# Fitting a minibinder to a DUF1349 protein

A tryptophan on one strand of the target, a bacterial DUF1349 domain-containing protein, offers a binder both a broad ring to rest against and an NH group for hydrogen bonding.

Target sequence: MTSSDSTTSAPPPPAGPEPFDLRDTWRWSGEPAAWSLTGGSLEITAPGHSDLYSLPGSHEVANLPLLQRAVHGDFTAWTRVTVRRGSSFADAGGLALHGAEHWLKVCVERGRDGGWSIVTVVSAPHSDEAAGPALVTPAADLLITRQGRRCAVRVRADATEPWRVVRTFHGPPETRLRLGLFAQAPFSESASATFEPVRLAATALADRR

Starting minibinder, 77 residues: MSREELLAKLEKAQKHPDWVVAQAAATLLFLMSSEGRSWSLEYKRELVDIARQDAEDDPYADILEELFDRFEELELR

That tryptophan is Trp78. Binder helix 4 lies across it and the target's Trp163, while helix 2 follows the target stretch from Ala201 to Arg208. All structures and changes in binding here come from computation, not from experiment. Each design is made from, and compared with, the best one so far, called the working design.

## 1. p.Trp19Val + p.Gln23Thr + p.Tyr43Trp + p.Leu47Phe

What happens when two side chains shrink on helix 2 and two grow on helix 4?

The modelled interface improves greatly. Binder Leu47 touches only target Trp78, whereas Phe47 also reaches Thr76, Ala201, Thr203 and Leu205, plausibly filling the space better. Binder Trp43 keeps target Arg199 and trades Ala15, Gly16 and Pro17 for Pro197. Helix 2 gives up contacts, including Gln23's hydrogen bonds to target Gln147 and the Ala204 backbone. No single mutation can take the credit, and all four enter the working design.

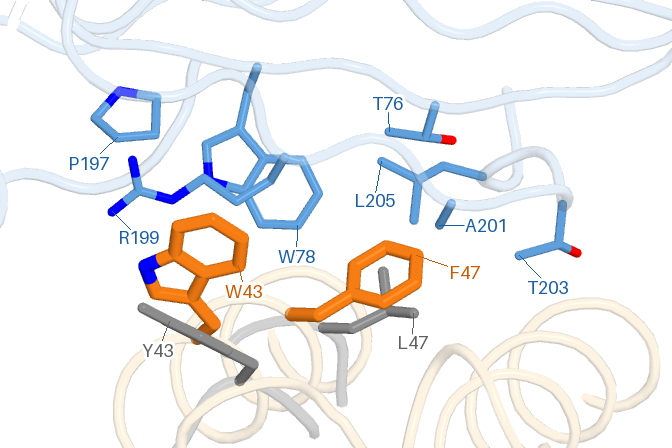
Binder p.Tyr43Trp + p.Leu47Phe, with old side chains in gray, new ones in orange and target residues, including Trp78, Pro197 and Leu205, in blue. In every panel, a dashed line is a polar contact in that particular model; only those that persist from model to model count as bonds in the text.

## 2. p.Ile50Glu + p.Asp57Glu

How does the binder fare with glutamates at these helix 4 and loop positions?

Binding is predicted to weaken sharply, and no reliable pose emerges. Binder Ile50 sits against target Trp78, Trp163 and Leu205, where burying a charge would probably be costly. Binder Asp57 has no lasting contact to lose.

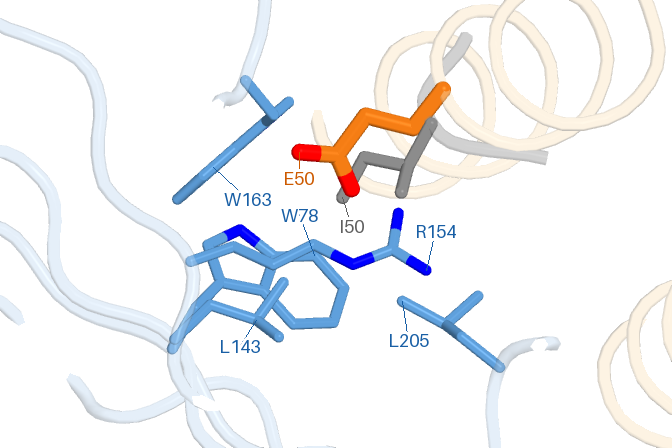
Binder p.Ile50Glu, overlaid on the earlier pose beside target Trp78, Trp163 and Leu205.

## 3. p.Trp43Leu + p.Ile50Ala

What do two smaller nonpolar side chains do on helix 4?

The design is far inferior by the score and cannot be placed with confidence. Leucine offers less surface than tryptophan to target Pro197 and Arg199, and alanine may leave a gap beside the target's tryptophans. Either loss could be responsible.

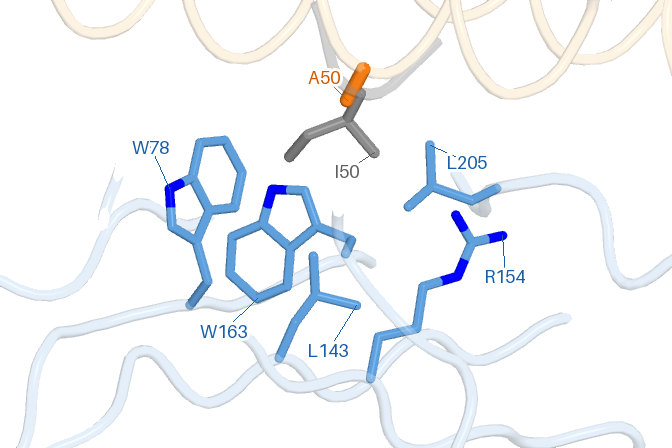
Binder p.Ile50Ala, superimposed on the earlier pose near target Trp78, Trp163 and Leu205.

## 4. p.Glu46Pro + p.Gln53Ser

What follows when proline and serine replace two long polar residues of helix 4?

The pair is computed to be highly unfavorable, leaving the pose uncertain. Binder Glu46 hydrogen-bonds to target Trp78 and forms a salt bridge with Arg199, while binder Gln53 hydrogen-bonds to the target's Trp163 backbone. Proline lacks the carboxylate and may kink the helix, and serine may be too short.

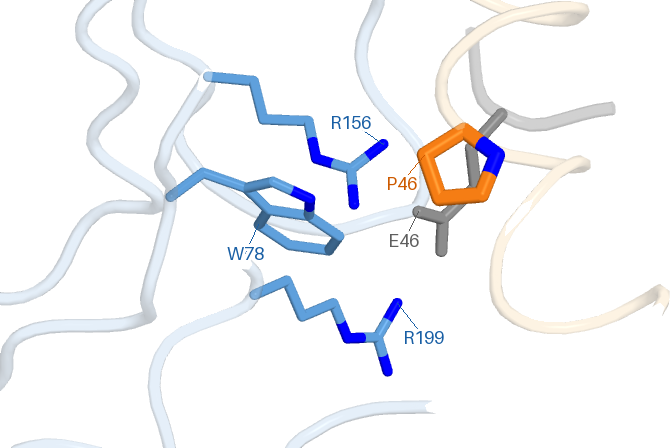
Binder p.Glu46Pro with target Trp78, Arg156 and Arg199.

## 5. p.Asp57Ser

Does exchanging a loop aspartate for serine matter?

The mutation is predicted to weaken binding. Neither side chain touches the target steadily. Elsewhere, binder Trp39 loses target Leu200, and binder Trp43 trades target Pro197 for Gly16. The effect seems indirect, and local contacts do not explain it.

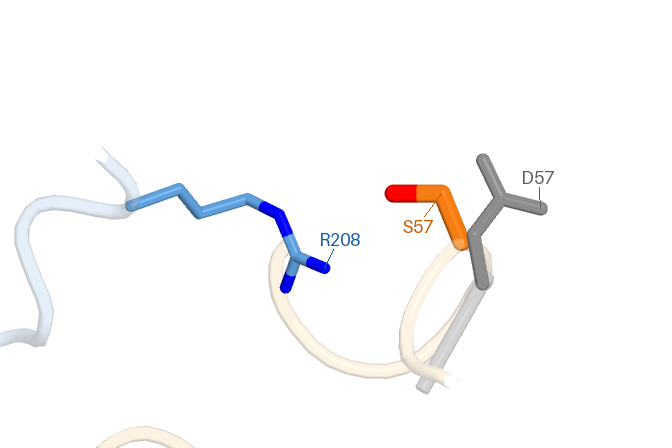
Binder p.Asp57Ser with target Arg208.

## 6. p.Phe30Trp

How does a larger aromatic ring suit helix 2?

This design is far superior by the score. Binder Phe30 meets only target Ala201, but Trp30 extends over Ala202 and Thr203 too. These small residues probably leave a shallow surface that a broad indole covers well. Trp30 joins the working design.

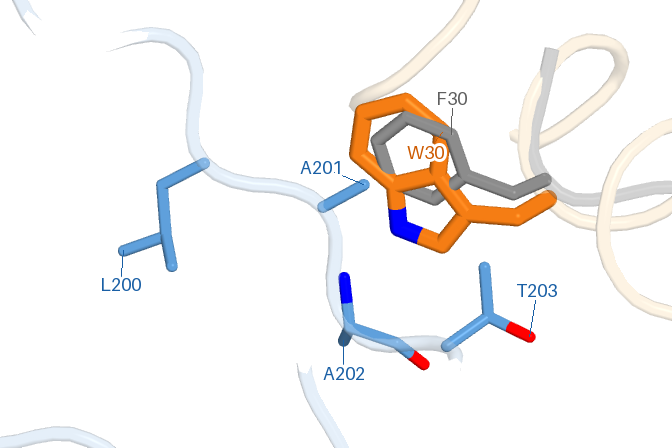
Binder p.Phe30Trp beside target Leu200, Ala201, Ala202 and Thr203.

## 7. p.Thr23Glu + p.Thr27His + p.Trp39Ser + p.Trp43Asp

What comes of replacing two threonines and two tryptophans with these polar residues?

The modelled interface deteriorates severely, with no dependable pose. In the working design, loop residue Trp39 spans target Pro17, Trp78 and Arg199 through Ala201, and binder Trp43 covers target Pro17, Pro197 and Arg199. Losing both rings is a likely cause, although the helix 2 mutations may contribute.

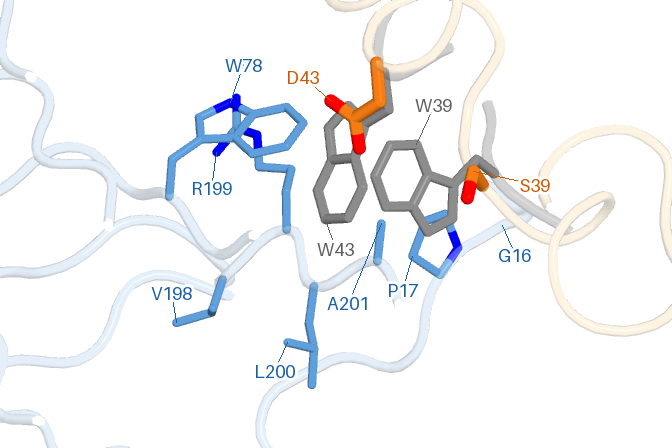
Binder p.Trp39Ser + p.Trp43Asp, overlaid on the earlier pose near target Pro17, Trp78 and Arg199.

## 8. p.Ile50Leu + p.Asp54Glu

How do two conservative mutations on helix 4 perform?

They are computed to be strongly unfavorable. Binder Leu50 gains target Leu143 but misses Trp78, while binder Glu54 keeps the salt bridge to target Arg154. The pose shifts, and binder Glu46 loses its hydrogen bond to target Trp78, suggesting that branching and length help seat the helix.

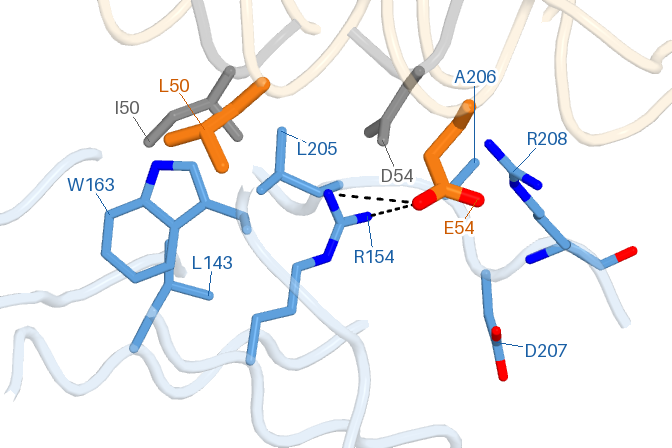
Binder p.Ile50Leu + p.Asp54Glu with target Leu143, Arg154, Trp163 and Leu205.

## 9. p.Thr23Tyr + p.Thr27Lys + p.Trp39Tyr + p.Ile50Phe

What is the effect of three aromatic substitutions and a lysine?

Predicted binding becomes much weaker, and the binder's placement is unresolved. Its Phe50 may crowd target Trp78 and Trp163, while its Tyr39 offers less ring surface than tryptophan. The larger helix 2 side chains could also interfere, so the cause cannot be isolated.

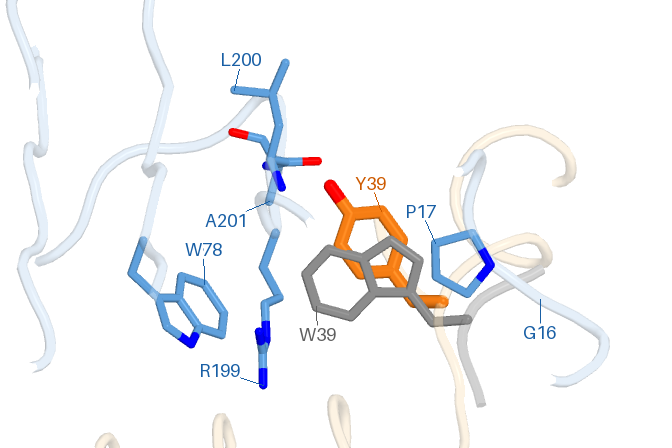
Binder p.Trp39Tyr, set on the earlier pose beside target Pro17, Trp78 and Leu200.

## 10. p.Arg70Glu

What does reversing a charge on helix 5 do?

The modelled interface is essentially unchanged. Neither arginine nor glutamate makes a lasting target contact here, which fits the neutral result. The working design retains Arg70.

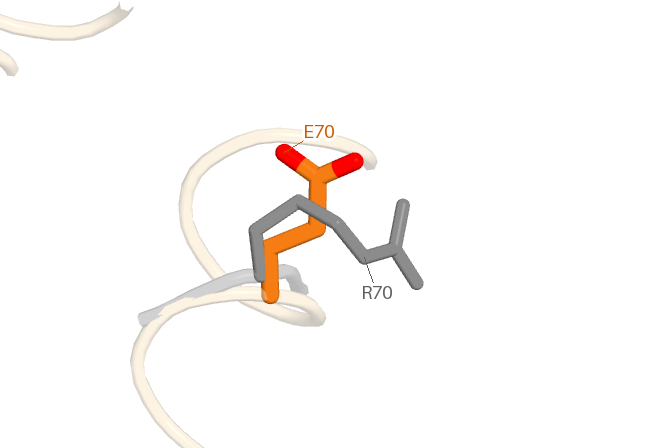
Binder p.Arg70Glu, with no target residue near enough to draw.

## 11. p.Glu46Trp + p.Gln53Trp

How does helix 4 fare with two more tryptophans?

The result is far inferior by the score and has no trustworthy pose. Tryptophan cannot reproduce binder Glu46's salt bridge to target Arg199, and is unlikely to preserve binder Gln53's hydrogen bond to the target backbone. Added bulk apparently fails to compensate.

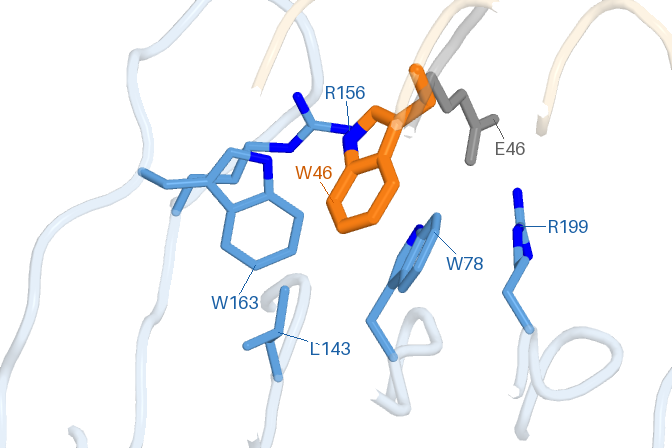
Binder p.Glu46Trp, superimposed on the earlier pose near target Trp78, Arg156 and Arg199.

## 12. p.Val20Ala + p.Ile50Leu

What if leucine at position 50 comes with a smaller residue on helix 2?

The combination is predicted to weaken binding greatly. Binder Leu50 keeps isoleucine's partners and adds target Leu143. Binder Val20 rests on target Arg208, whereas the alanine only grazes Ala206. Hydrogen bonds appear to target Gln147 and Thr203, but contacts with Pro162 and Pro197 vanish. Those two also vanish in design 8, which casts suspicion on leucine without isolating it.

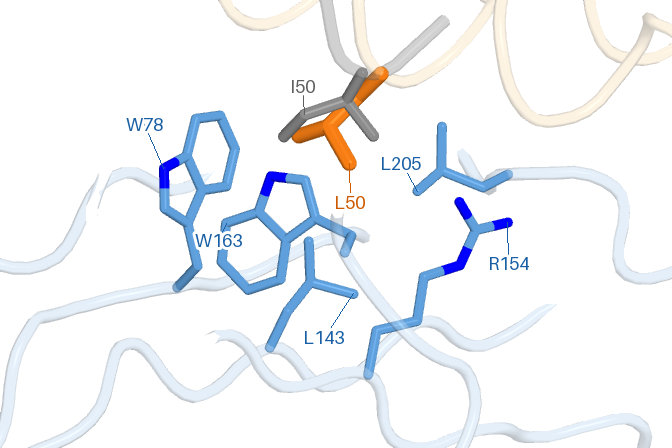
Binder p.Ile50Leu among target Trp78, Leu143, Trp163 and Leu205.

## 13. p.Ile50Tyr

What does tyrosine alone do at this helix 4 position?

It is computed to be very unfavorable, and no convincing pose remains. The space that isoleucine occupies between target Trp78, Trp163 and Leu205 probably cannot accommodate a long, rigid ring with a polar tip.

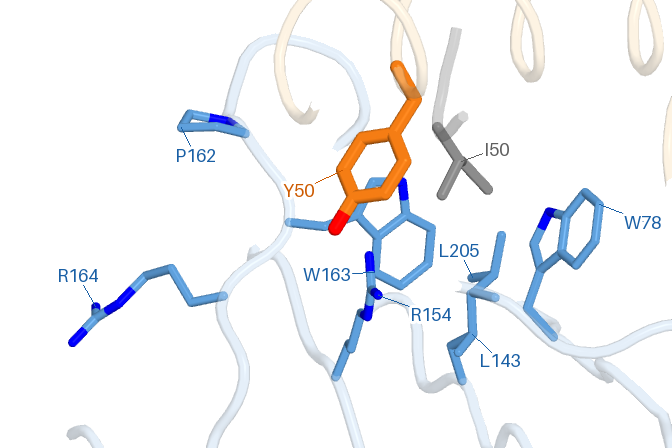
Binder p.Ile50Tyr, overlaid on the earlier pose among target Trp78, Trp163 and Leu205.

## 14. p.Ala26Gly + p.Trp30Tyr

How do glycine and tyrosine serve on helix 2?

The modelled interface deteriorates markedly. Binder Tyr30 still covers target Ala201 through Thr203, and binder Gly26, like alanine, just brushes the latter. However, binder Trp39 loses target Trp78, Arg199 and Leu200. The smaller ring may support that loop residue less well, or glycine may loosen the helix.

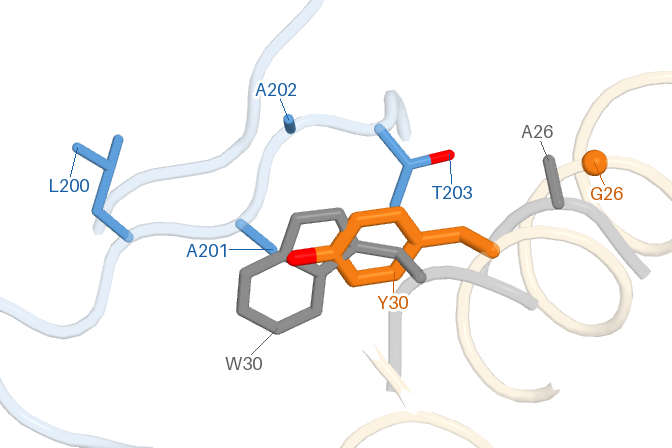
Binder p.Ala26Gly + p.Trp30Tyr beside target Leu200 through Thr203.

## 15. p.Trp43Glu + p.Pro59Leu

What results from an acid on helix 4 and a leucine in the following loop?

The design is much inferior by the score and adopts a different pose. Binder Glu43 keeps none of tryptophan's contacts, even with the oppositely charged target Arg199. Unlike the proline, binder Leu59 touches target Thr160 and Pro162 and forms a backbone hydrogen bond with Ala159, but these gains apparently fall short.

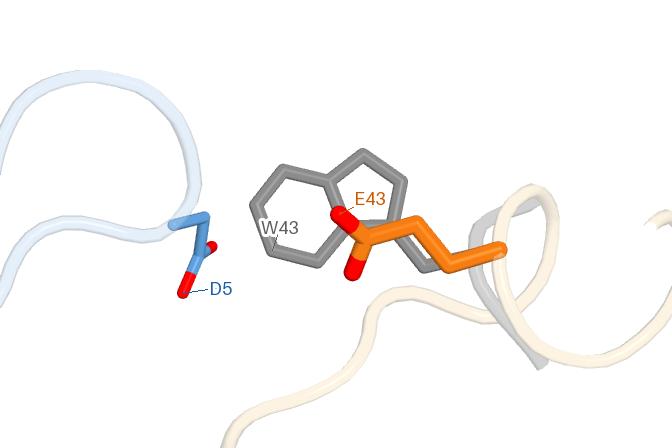
Binder p.Trp43Glu near target Asp5, with the old binder laid onto the new pose.

## 16. p.Thr27His + p.Trp43Leu

What happens with histidine on helix 2 and leucine on helix 4?

Binding is predicted to weaken substantially, and the pose becomes doubtful. Binder Thr27 only skims target Thr203 and Ala204, whereas binder Trp43 lies against target Pro17, Pro197 and Arg199. As in design 3, leucine may be too small, though histidine could share the blame.

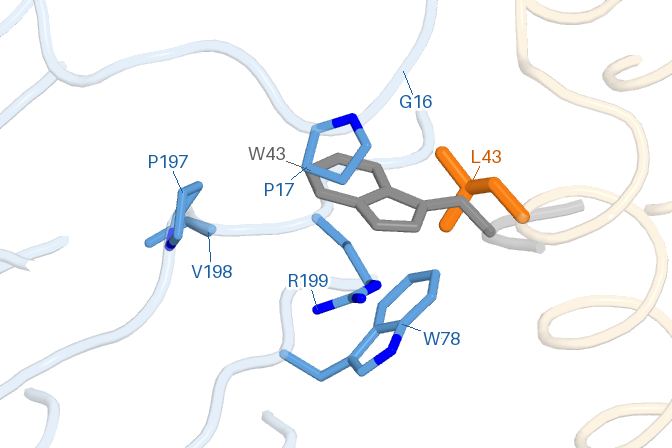
Binder p.Trp43Leu with target Pro17, Pro197 and Arg199.

## 17. p.Val19Lys + p.Thr27Val

How do lysine and valine perform on helix 2?

The pair is predicted to strengthen binding, and both are carried forward. Binder Val27 lightly touches target Leu205 as well as Thr203 and Ala204, perhaps suiting that nonpolar neighbor better than threonine. Binder Val19 grazes target Ala206, while Lys19 lies near target Arg150, a like charge. The contacts therefore do not readily explain the gain.

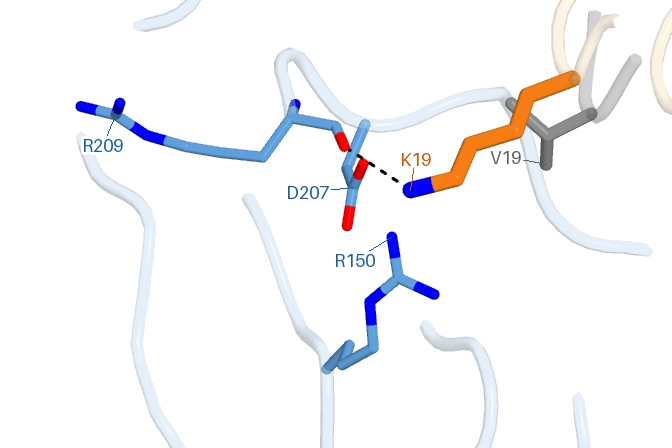
Binder p.Val19Lys with target Arg150, Asp207 and Arg209.

## What this target wants

Design 17 is the best overall, far superior to the start by the score. It carries p.Trp19Lys + p.Gln23Thr + p.Thr27Val + p.Phe30Trp + p.Tyr43Trp + p.Leu47Phe.

Final sequence: MSREELLAKLEKAQKHPDKVVATAAAVLLWLMSSEGRSWSLEWKREFVDIARQDAEDDPYADILEELFDRFEELELR

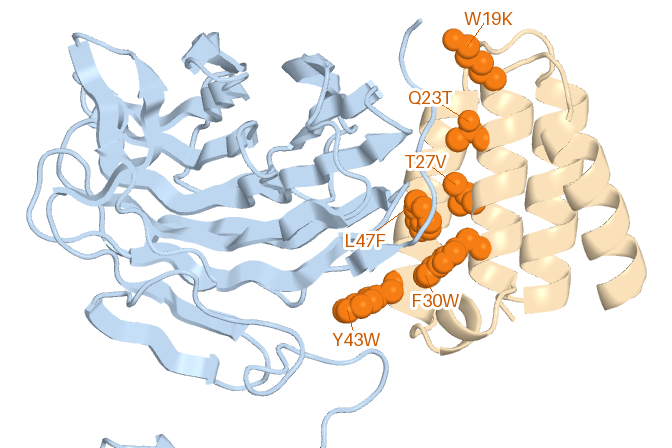
The final complex, with the target pale blue, the binder pale orange and side chains that differ from the start as orange spheres.

The predictions favor broad aromatic coverage from binder Trp30, Trp39, Trp43 and Phe47, although only Trp30 is tested alone. They favor isoleucine at binder position 50, against target Trp78, Trp163 and Leu205. Every design replacing it fares far worse, even with leucine, though only tyrosine is tried by itself.

Around this core, the favored designs keep three polar binder residues: Glu46 for target Trp78 and Arg199, Gln53 for the target's Trp163 backbone, and Asp54 for target Arg154. Compact Thr23 and Val27 line helix 2 in the best design. The predictions argue against smaller or charged replacements for the interface tryptophans, a different shape or charge at position 50, serine at 57, and probably proline or glycine within the contacting helices.